Student: The target is a peptidyl-prolyl cis-trans isomerase, with this sequence: MITLHTNHGDITLELNHELAPITAENFVQYCKDGFYDNTLFHRVIDGFMIQGGGMTSGLREKPTRATIQNEANNGLSNAVGTIAMARTMEPHSASSQFFININNNTFLDFKSEDMNGWGYCVFGKVTEGMDVVNKIKGVSTGSMGMHQDVPLEEVIITGTTIAE

The starting design is a nanobody: QVQLQESGGGLVQAGGSLRLSCAASAAIFSFDIMGWYRQAPGKERAAAAAASPNGQTYAADSVKGRFTISRDNAKNTVYLQMNSLKPEDTAVYYCAAIDLRRSGPAYWGQGTQVTVSS

This is the structural model for those sequences.
């Protein structure tokens, strides 16, 4: 169980170590490192998802660990309340950034092992704090430089807790 | 600034058809997801259909077999052909361009109203 502490409240996650073992361990390692401390939910799209875990105040990117293989072919769906890895256009390029689905985004699911079919790896779900996620999805957003859908008042992950 | 422009909405009788269009700038037309979302009054926005740059498509179960998304690369335009429309399809339909593969931006059109009368 991992809790994201935010300035809007706590979000508690259950990770799927069975179906997404590499992805779940990668996320736990970032939490152990304190990597997510003072990172933002920097991209908030009501009706779609909230995304964070890579940028600090002023949209400054943090250097990450090595990328991981995409485990999206695990049968998990981008259903509401699930957490999944963001990545580049390369299927096997996720590192620290993640998003929480606030709708059933099944068009993001694995379809085939090609550039356009890999989809986005679900590796867990929110078990407590969907009310916090629902607050965050509704914040006012705007542009900051080249970035769109940026919360006008920063939504900050102040820390993480790993339950033993 | 608007980078996507929807058109083709309107009032239609149940069982009818409409074709929505979304014109995009060339800069965002190649995003890994071009799609249509819809939002009925008091409901959350939900995905209806999506297309990849290579023409691979997806449709939500609620519209599968009735809605078809297509792309015209020469015009930087995506279309949503909506057939066998039902009153529950009444919503504002938004074109979206999403570069989630790059952890990058999403752009949304201003929306076009589709109203299906019984």
């Amino acid at each position: 169980m991992i809790t994201l502490h935010t300035n809007h409240g706590d979000i508690t996650l259950e990770l799927n170590h069975e179906l997404a073992p590499i992805t779940a361990e990668n996320f736990v390692q970032y939490c152990k490192d304190g990597f997510y401390d003072n990172t933002l939910f920097h991209r908030v799209i009501d009706g779609f998802m909230i995304q964070g875990g890579g940028m600090t105040s002023g949209l400054r990117e943090k250097p990450t660990r090595a990328t991981i293989q995409n485990e999206a072919n695990n049968g998990l769906s981008n259903a509401v309340g699930t957490i999944a890895m963001a990545r580049t256009m390369e299927p096997h390029s996720a590192s620290s950034q993640f998003f929480i689905n606030i709708n059933n985004n099944t068009f993001l699911d694995f379809k085939s092992e090609d550039m356009n079919g890999w989809g986005y790896c679900v590796f867990g779900k929110v078990t407590e704090g969907m009310d916090v996620v629902n607050k965050i999805k509704g914040v006012s957003t705007g542009s900051m430089g080249m970035h769109q859908d940026v919360p006008l008042e920063e939504v900050i992950i102040t820390g993480t807790t790993i339950a033993e | 600034q608007v980078q996507l422009q929807e058109s083709g909405g309107g009032l239609v009788q149940a069982g009818g058809s409409l074709r929505l269009s979304c014109a995009a700038s060339a800069a965002i037309f190649s995003f890994d997801i071009m799609g249509w979302y819809r939002q009925a009054p008091g409901k959350e926005r939900a995905a209806a259909a999506a297309a990849s740059p290579n023409g691979q498509t997806y449709a939500a179960d609620s519209v599968k077999g009735r809605f078809t998304i297509s792309r015209d690369n020469a015009k930087n335009t995506v279309y949503l052909q909506m057939n066998s429309l039902k009153p529950e399809d009444t919503a504002v339909y938004y074109c979206a361009a999403i570069d989630l593969r790059r952890s990058g931006p999403a752009y949304w059109g201003q929306g076009t109203q589709v109203t299906v009368s019984s």

Tutor: Every structure and every binding outcome here comes from computation, with nothing measured.

Student: What's the verdict on N54Y in round one?

Tutor: Unfavourable, with weaker predicted binding. Numbering the nanobody sequentially along its chain, this swaps a small amide in CDR2 for a large aromatic ring. Neither version settles into a reliable pose, so contacts can't explain the drop. The starting design remains the parent, the design that the next edit builds on.

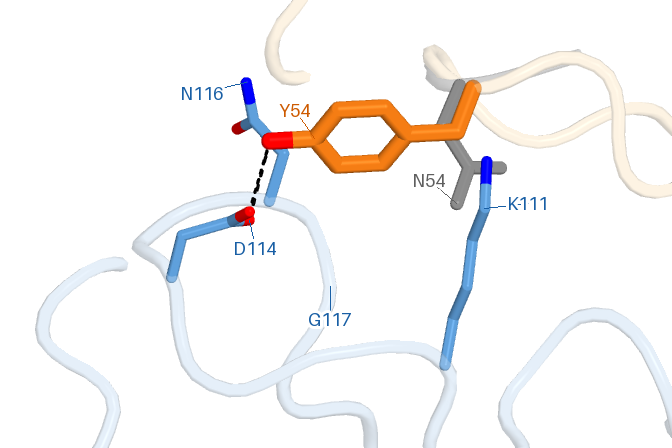
N54Y near target Lys111, Asp114, Asn116 and Gly117, with the old binder laid onto the new pose, the old side chain gray, the new one orange and target residues blue. Throughout, dashed lines are the polar contacts of just the one model drawn; the text follows the consensus of the predictions, so the two can differ.

Student: Does the binder bind the target better with F31T and P53I together?

Tutor: Yes, it is predicted to bind better, and both edits carry forward. Where the parent has no dependable pose, Ile53 in CDR2 now rests against target Asn116. Thr31 in CDR1 makes no consistent contact. Removing an exposed ring or freeing the backbone from proline could each help, so neither edit gets sole credit.

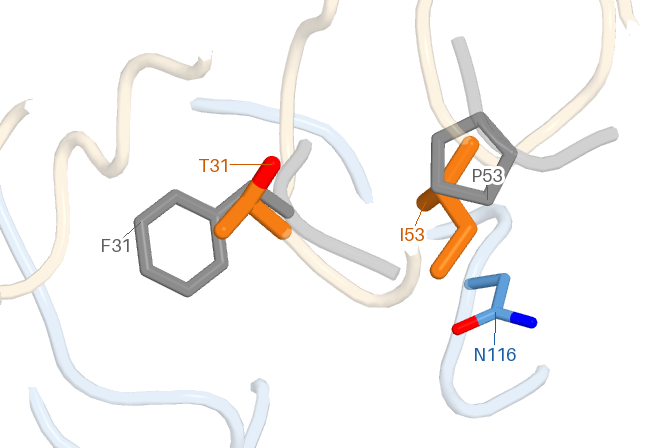
P53I and F31T with target Asn116, the old binder laid onto the new pose.

Student: Is A106S likely to hurt the interaction?

Tutor: No, it should help, and it is kept. Ala106 in CDR3 lies against target Gln148, whereas serine hydrogen-bonds to target Asp149. A small hydroxyl probably suits that carboxylate better than a methyl does, even though binder Tyr58 loses its packing against target Asn103.

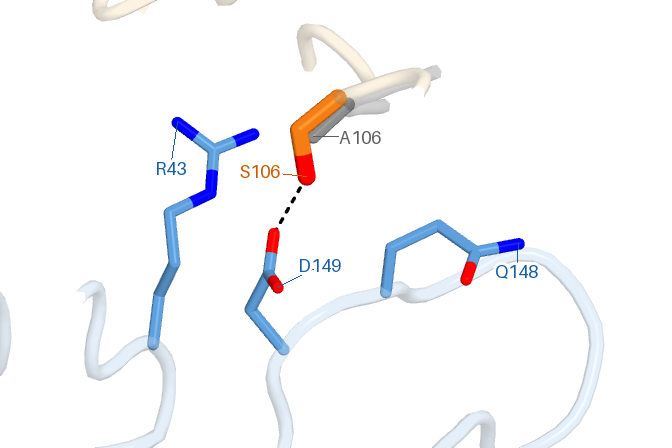
A106S beside target Arg43, Gln148 and Asp149.

Student: What is the expected outcome of R102P relative to the parent?

Tutor: Binding is likely much impaired, so the edit is dropped. Arg102 in CDR3 forms a backbone-to-backbone hydrogen bond with target Arg87 and packs against Arg87 and Gln97. Proline keeps that packing and adds target Thr88, but its backbone bonds to target His42 instead. Binder Gln56 also loses its hold on target Phe107 and Asp109. In this parent, the rigid ring may shift how the whole binder sits.

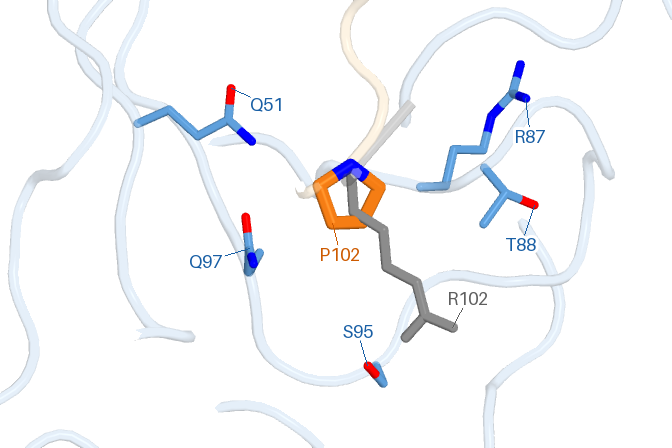
R102P among target Gln51, Arg87, Thr88, Ser95 and Gln97.

Student: What's the verdict on I98L?

Tutor: Favourable: predicted binding improves, and Leu98 joins the parent. Isoleucine at this CDR3 position touches target Ile45 and Phe48, and leucine only Phe48. However, binder Leu100 gains a backbone-to-backbone hydrogen bond with target Arg87. Moving the side-chain branch may let the loop seat better, outweighing the lost contacts of binder Gln56 with target Phe107 and binder Gly104 with target Arg43.

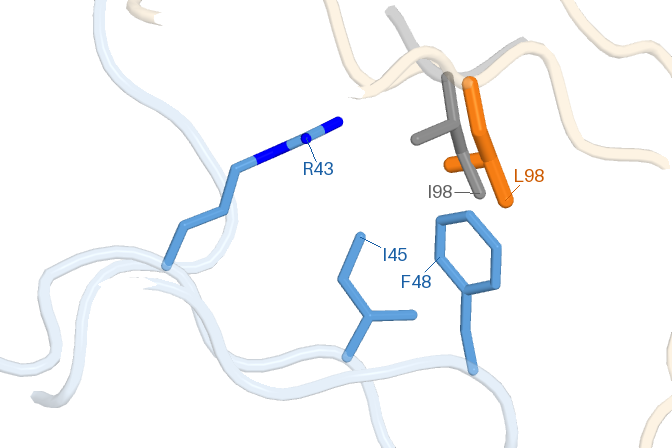
I98L beside target Arg43, Ile45 and Phe48.

Student: Does the binder bind better with Y58Q?

Tutor: No, the prediction is worse, and Tyr58 stays. This CDR2 tyrosine hydrogen-bonds to target Asn103 and packs against Phe107. Glutamine still touches Phe107 and bonds to the target backbone at Asn104, Thr106 and Phe107, plus the Thr106 side chain. Extra hydrogen bonds on a flexible side chain apparently don't replace an aromatic ring beside the target's own.

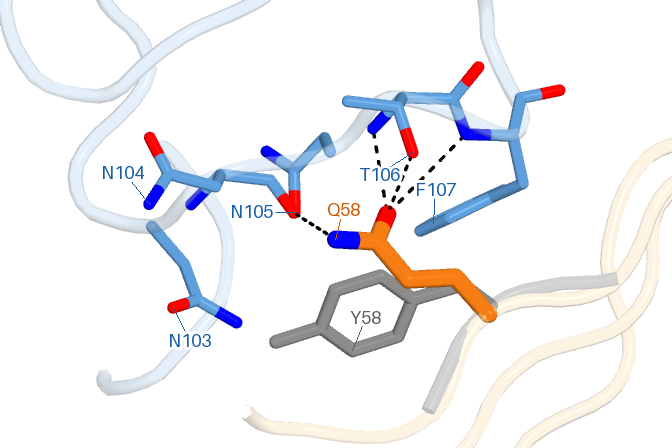
Y58Q along target Asn103, Asn104, Asn105, Thr106 and Phe107.

Student: Is R101S likely to hurt?

Tutor: Yes, it likely weakens binding, and it isn't kept. Arg101 in CDR3 bonds through its backbone to target Gln51 and lies against Thr88 and Met89. Serine gives those up and pairs with the backbone of target Arg87, while binder Arg102 loses its own bond to that residue. This suggests an unhelpful shift of the loop in this parent.

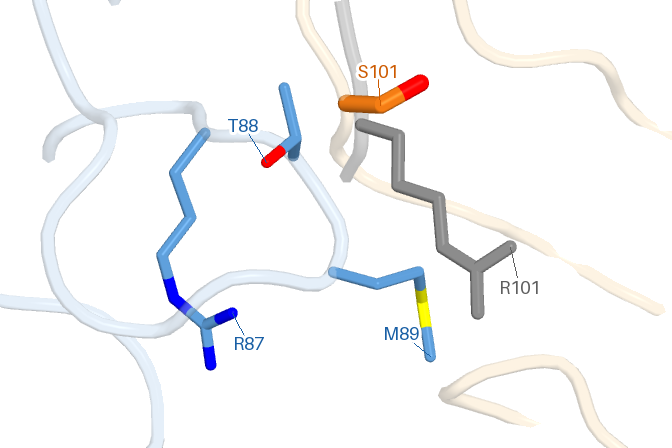
R101S near target Arg87, Thr88 and Met89.

Student: How should S106I compare with the parent?

Tutor: Binding is likely to be far weaker, and no reliable pose remains. Ser106 now hydrogen-bonds to target Arg43 as well as Asp149. Isoleucine's side chain can do neither, and since alanine does allow a pose, its branched bulk is probably also a problem between these charged residues. Serine stays.

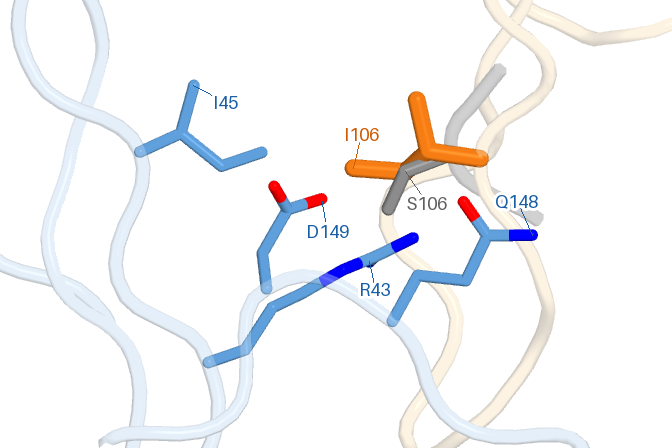
S106I among target Arg43, Ile45, Gln148 and Asp149.

Student: What's the verdict on D99F with G104A?

Tutor: Strongly unfavourable, with much weaker predicted binding, so both are discarded. In the parent's CDR3, the Asp99 backbone hydrogen-bonds to target Arg43, and Gly104 only grazes that arginine. After the edits, the binder has no trustworthy pose. Losing a negative charge near the arginine or restricting a flexible glycine could be responsible, and this round can't separate them.

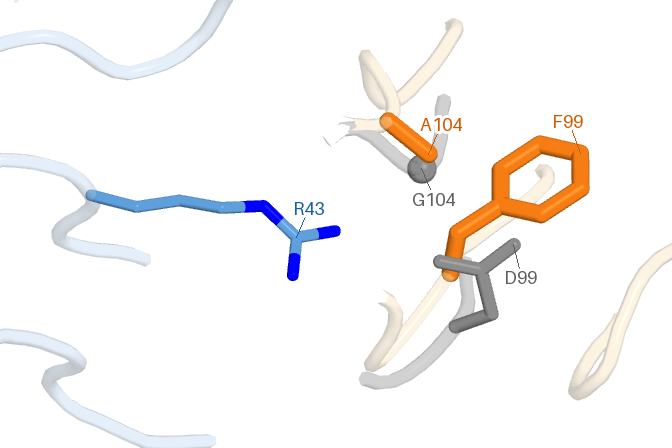
D99F and G104A around target Arg43.

Student: Does the binder bind better with P105R?

Tutor: Yes, better by prediction, and Arg105 carries forward. Both residues at this CDR3 position bond to target Arg43 through their backbone. The gain appears nearby, where the backbone of binder Arg102 now bonds to target Gln97. The new side chain shows no contact of its own, so release from proline's constraint is a plausible cause.

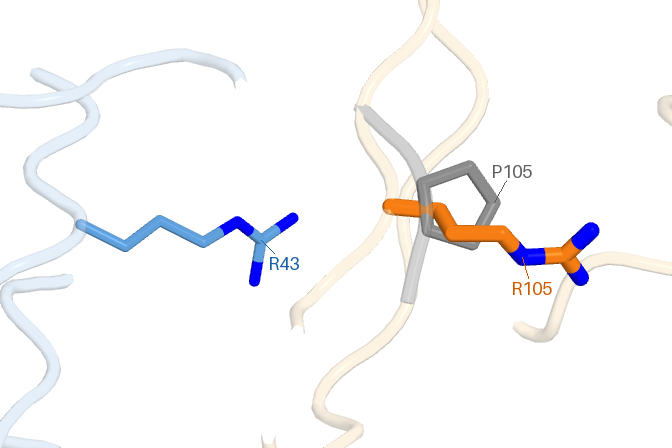
P105R next to target Arg43.

Student: Are R101S and R102P together likely to hurt?

Tutor: No, they should actually help, and the pair enters the parent. Ser101 keeps the backbone bond to target Gln51 but loses arginine's packing on Met89. Pro102 gives up a salt bridge with target Glu61, a backbone bond to His42 and packing on Gln97, but keeps the backbone bond to Gln97 and nestles against Arg87 and Thr88. Binder Asp32 also gains contact with target Tyr120.

Each edit alone is predicted to hurt an earlier parent. Serine and proline may shape a turn that fits only when both are present, but the parent has also changed since those rounds, so the explanation is uncertain.

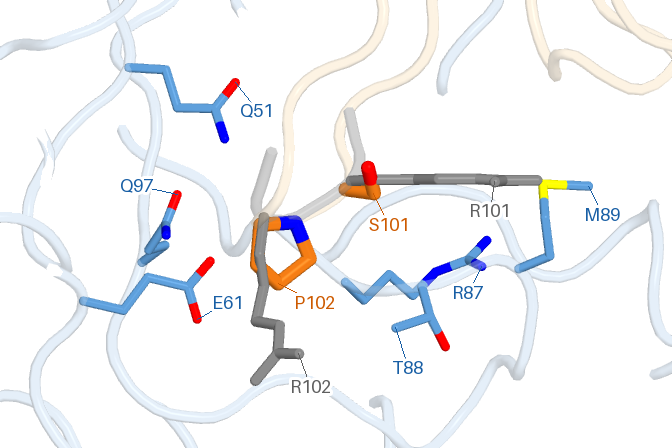
R101S and R102P with target Gln51, Glu61, Arg87, Thr88, Met89 and Gln97.

Student: What do you expect from N54R with S101K?

Tutor: Binding is likely impaired, and neither is kept. Asn54 packs against target Lys111 and Asn116, with hydrogen bonds to both. Arginine spreads further, touching target Leu108, Gly117 and Gly119 and bonding to the Phe107 backbone, but it brings positive charge close to target Arg87. Lys101 keeps the Gln51 bond and adds packing on target Met89. Elsewhere, binder Ser103 loses its bond to target His147, and binder Ser106 its packing on Gln148. Repulsion may outweigh the added contact, though either edit could be the cause.

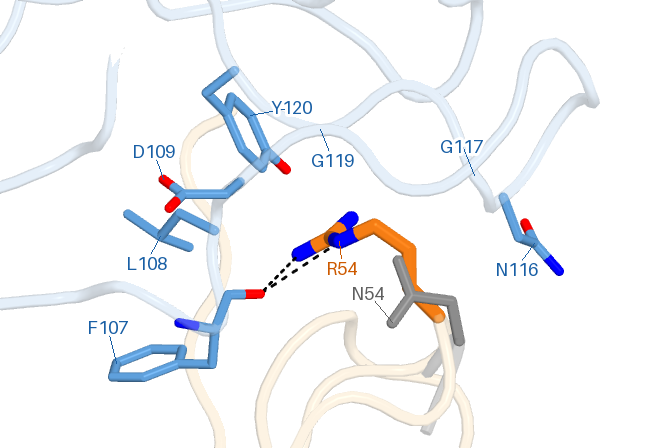
N54R near target Phe107, Leu108, Asp109, Asn116, Gly117, Gly119 and Tyr120.

Student: What's the verdict on G104Y?

Tutor: Neutral. Predicted binding is about the same, so glycine stays. Its backbone bond to target Arg43 gives way to a tyrosine that packs against His42, Arg43 and His147 and bonds to the Gln148 backbone. Binder Leu98 gains target Ile45, while binder Ser103 loses its His147 bond, so gains and losses seem to cancel. The room for a ring here hints that D99F is the more damaging edit in round nine, without proving it.

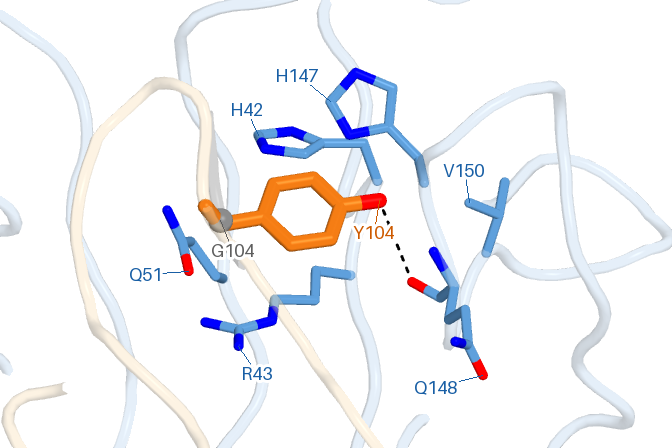
G104Y among target His42, Arg43, Gln51, His147, Gln148 and Val150.

Student: Does the binder bind better with R105S?

Tutor: No, it is predicted to bind about the same, and the parent is unchanged. Serine makes the same backbone bond to target Arg43 as arginine. That supports the idea that the earlier gain at this position comes from removing proline, with little owed to charge.

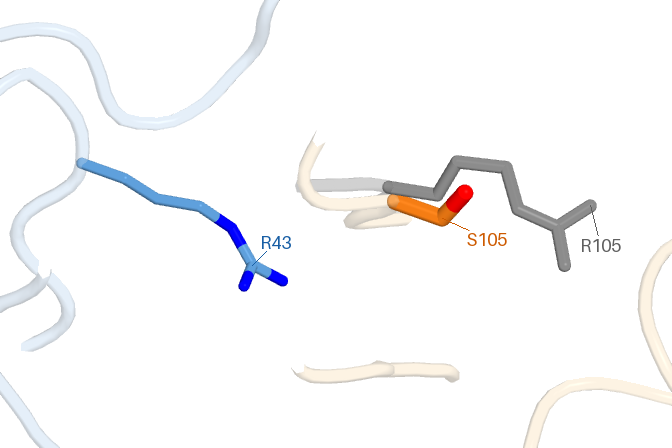
R105S next to target Arg43.

Student: Is A50S likely to hurt?

Tutor: No, the interaction probably stays about the same, and Ala50 remains. Both small side chains at this CDR2 position sit against target Phe107. The hydroxyl finds no hydrogen-bond partner on the target, so it appears to be tolerated without adding anything.

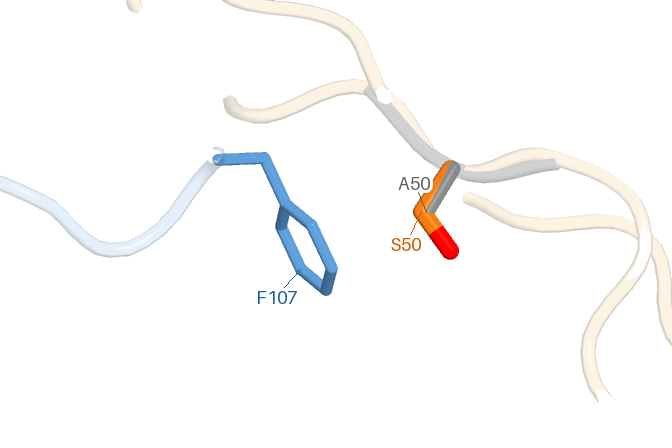
A50S against target Phe107.

Student: Which design is best overall?

Tutor: The parent from round eleven, carrying F31T, P53I, I98L, R101S, R102P, P105R and A106S. It is predicted to bind far better than the start, with a confidently modelled interface. Its sequence is: QVQLQESGGGLVQAGGSLRLSCAASAAIFSTDIMGWYRQAPGKERAAAAAASINGQTYAADSVKGRFTISRDNAKNTVYLQMNSLKPEDTAVYYCAALDLSPSGRSYWGQGTQVTVSS

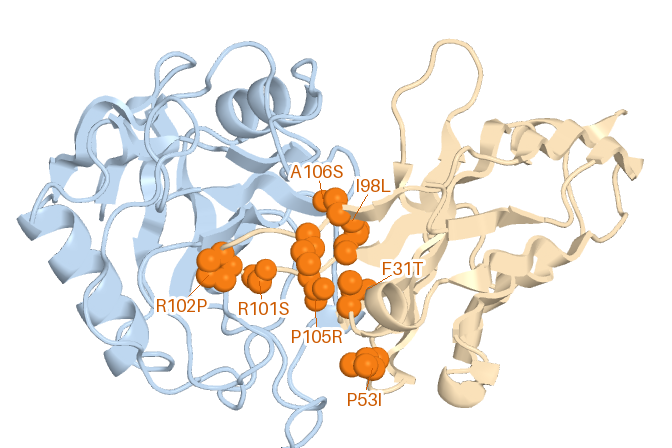
The whole final complex, with the target pale blue, the binder pale orange and side chains that differ from the start as orange spheres.

Student: So what does this target want from a binder?

Tutor: The predictions favor a CDR3 that combines hydrophobic packing with backbone hydrogen bonds. Binder Leu100 lies against target Phe48, Met49, Phe99, Leu108 and Tyr120, though no edit tests it, and binder Leu98 adds to the Phe48 contact. The loop's backbone bonds to target Arg43, Gln51, Arg87, Gln97 and His147. Binder Ser101 and Pro102 are favored as a pair, and position 106 does best with a small hydroxyl for target Arg43 and Asp149. Position 104 accepts glycine or tyrosine, and 105 arginine or serine.

A second patch centres on target Phe107, surrounded by binder Ile33, Ala50, Ser52, Gln56 and Tyr58. There the predictions favor an aromatic ring at 58 and accept either small residue at 50, with binder Ile53 and Asn54 meeting target Asn116 nearby.

They argue against branched bulk at binder position 106, proline at 105 and, less certainly, large residues at 54 or phenylalanine in place of Asp99. They also warn against choosing an edit just because it adds contacts, since modelled binding can stay level or fall when it does.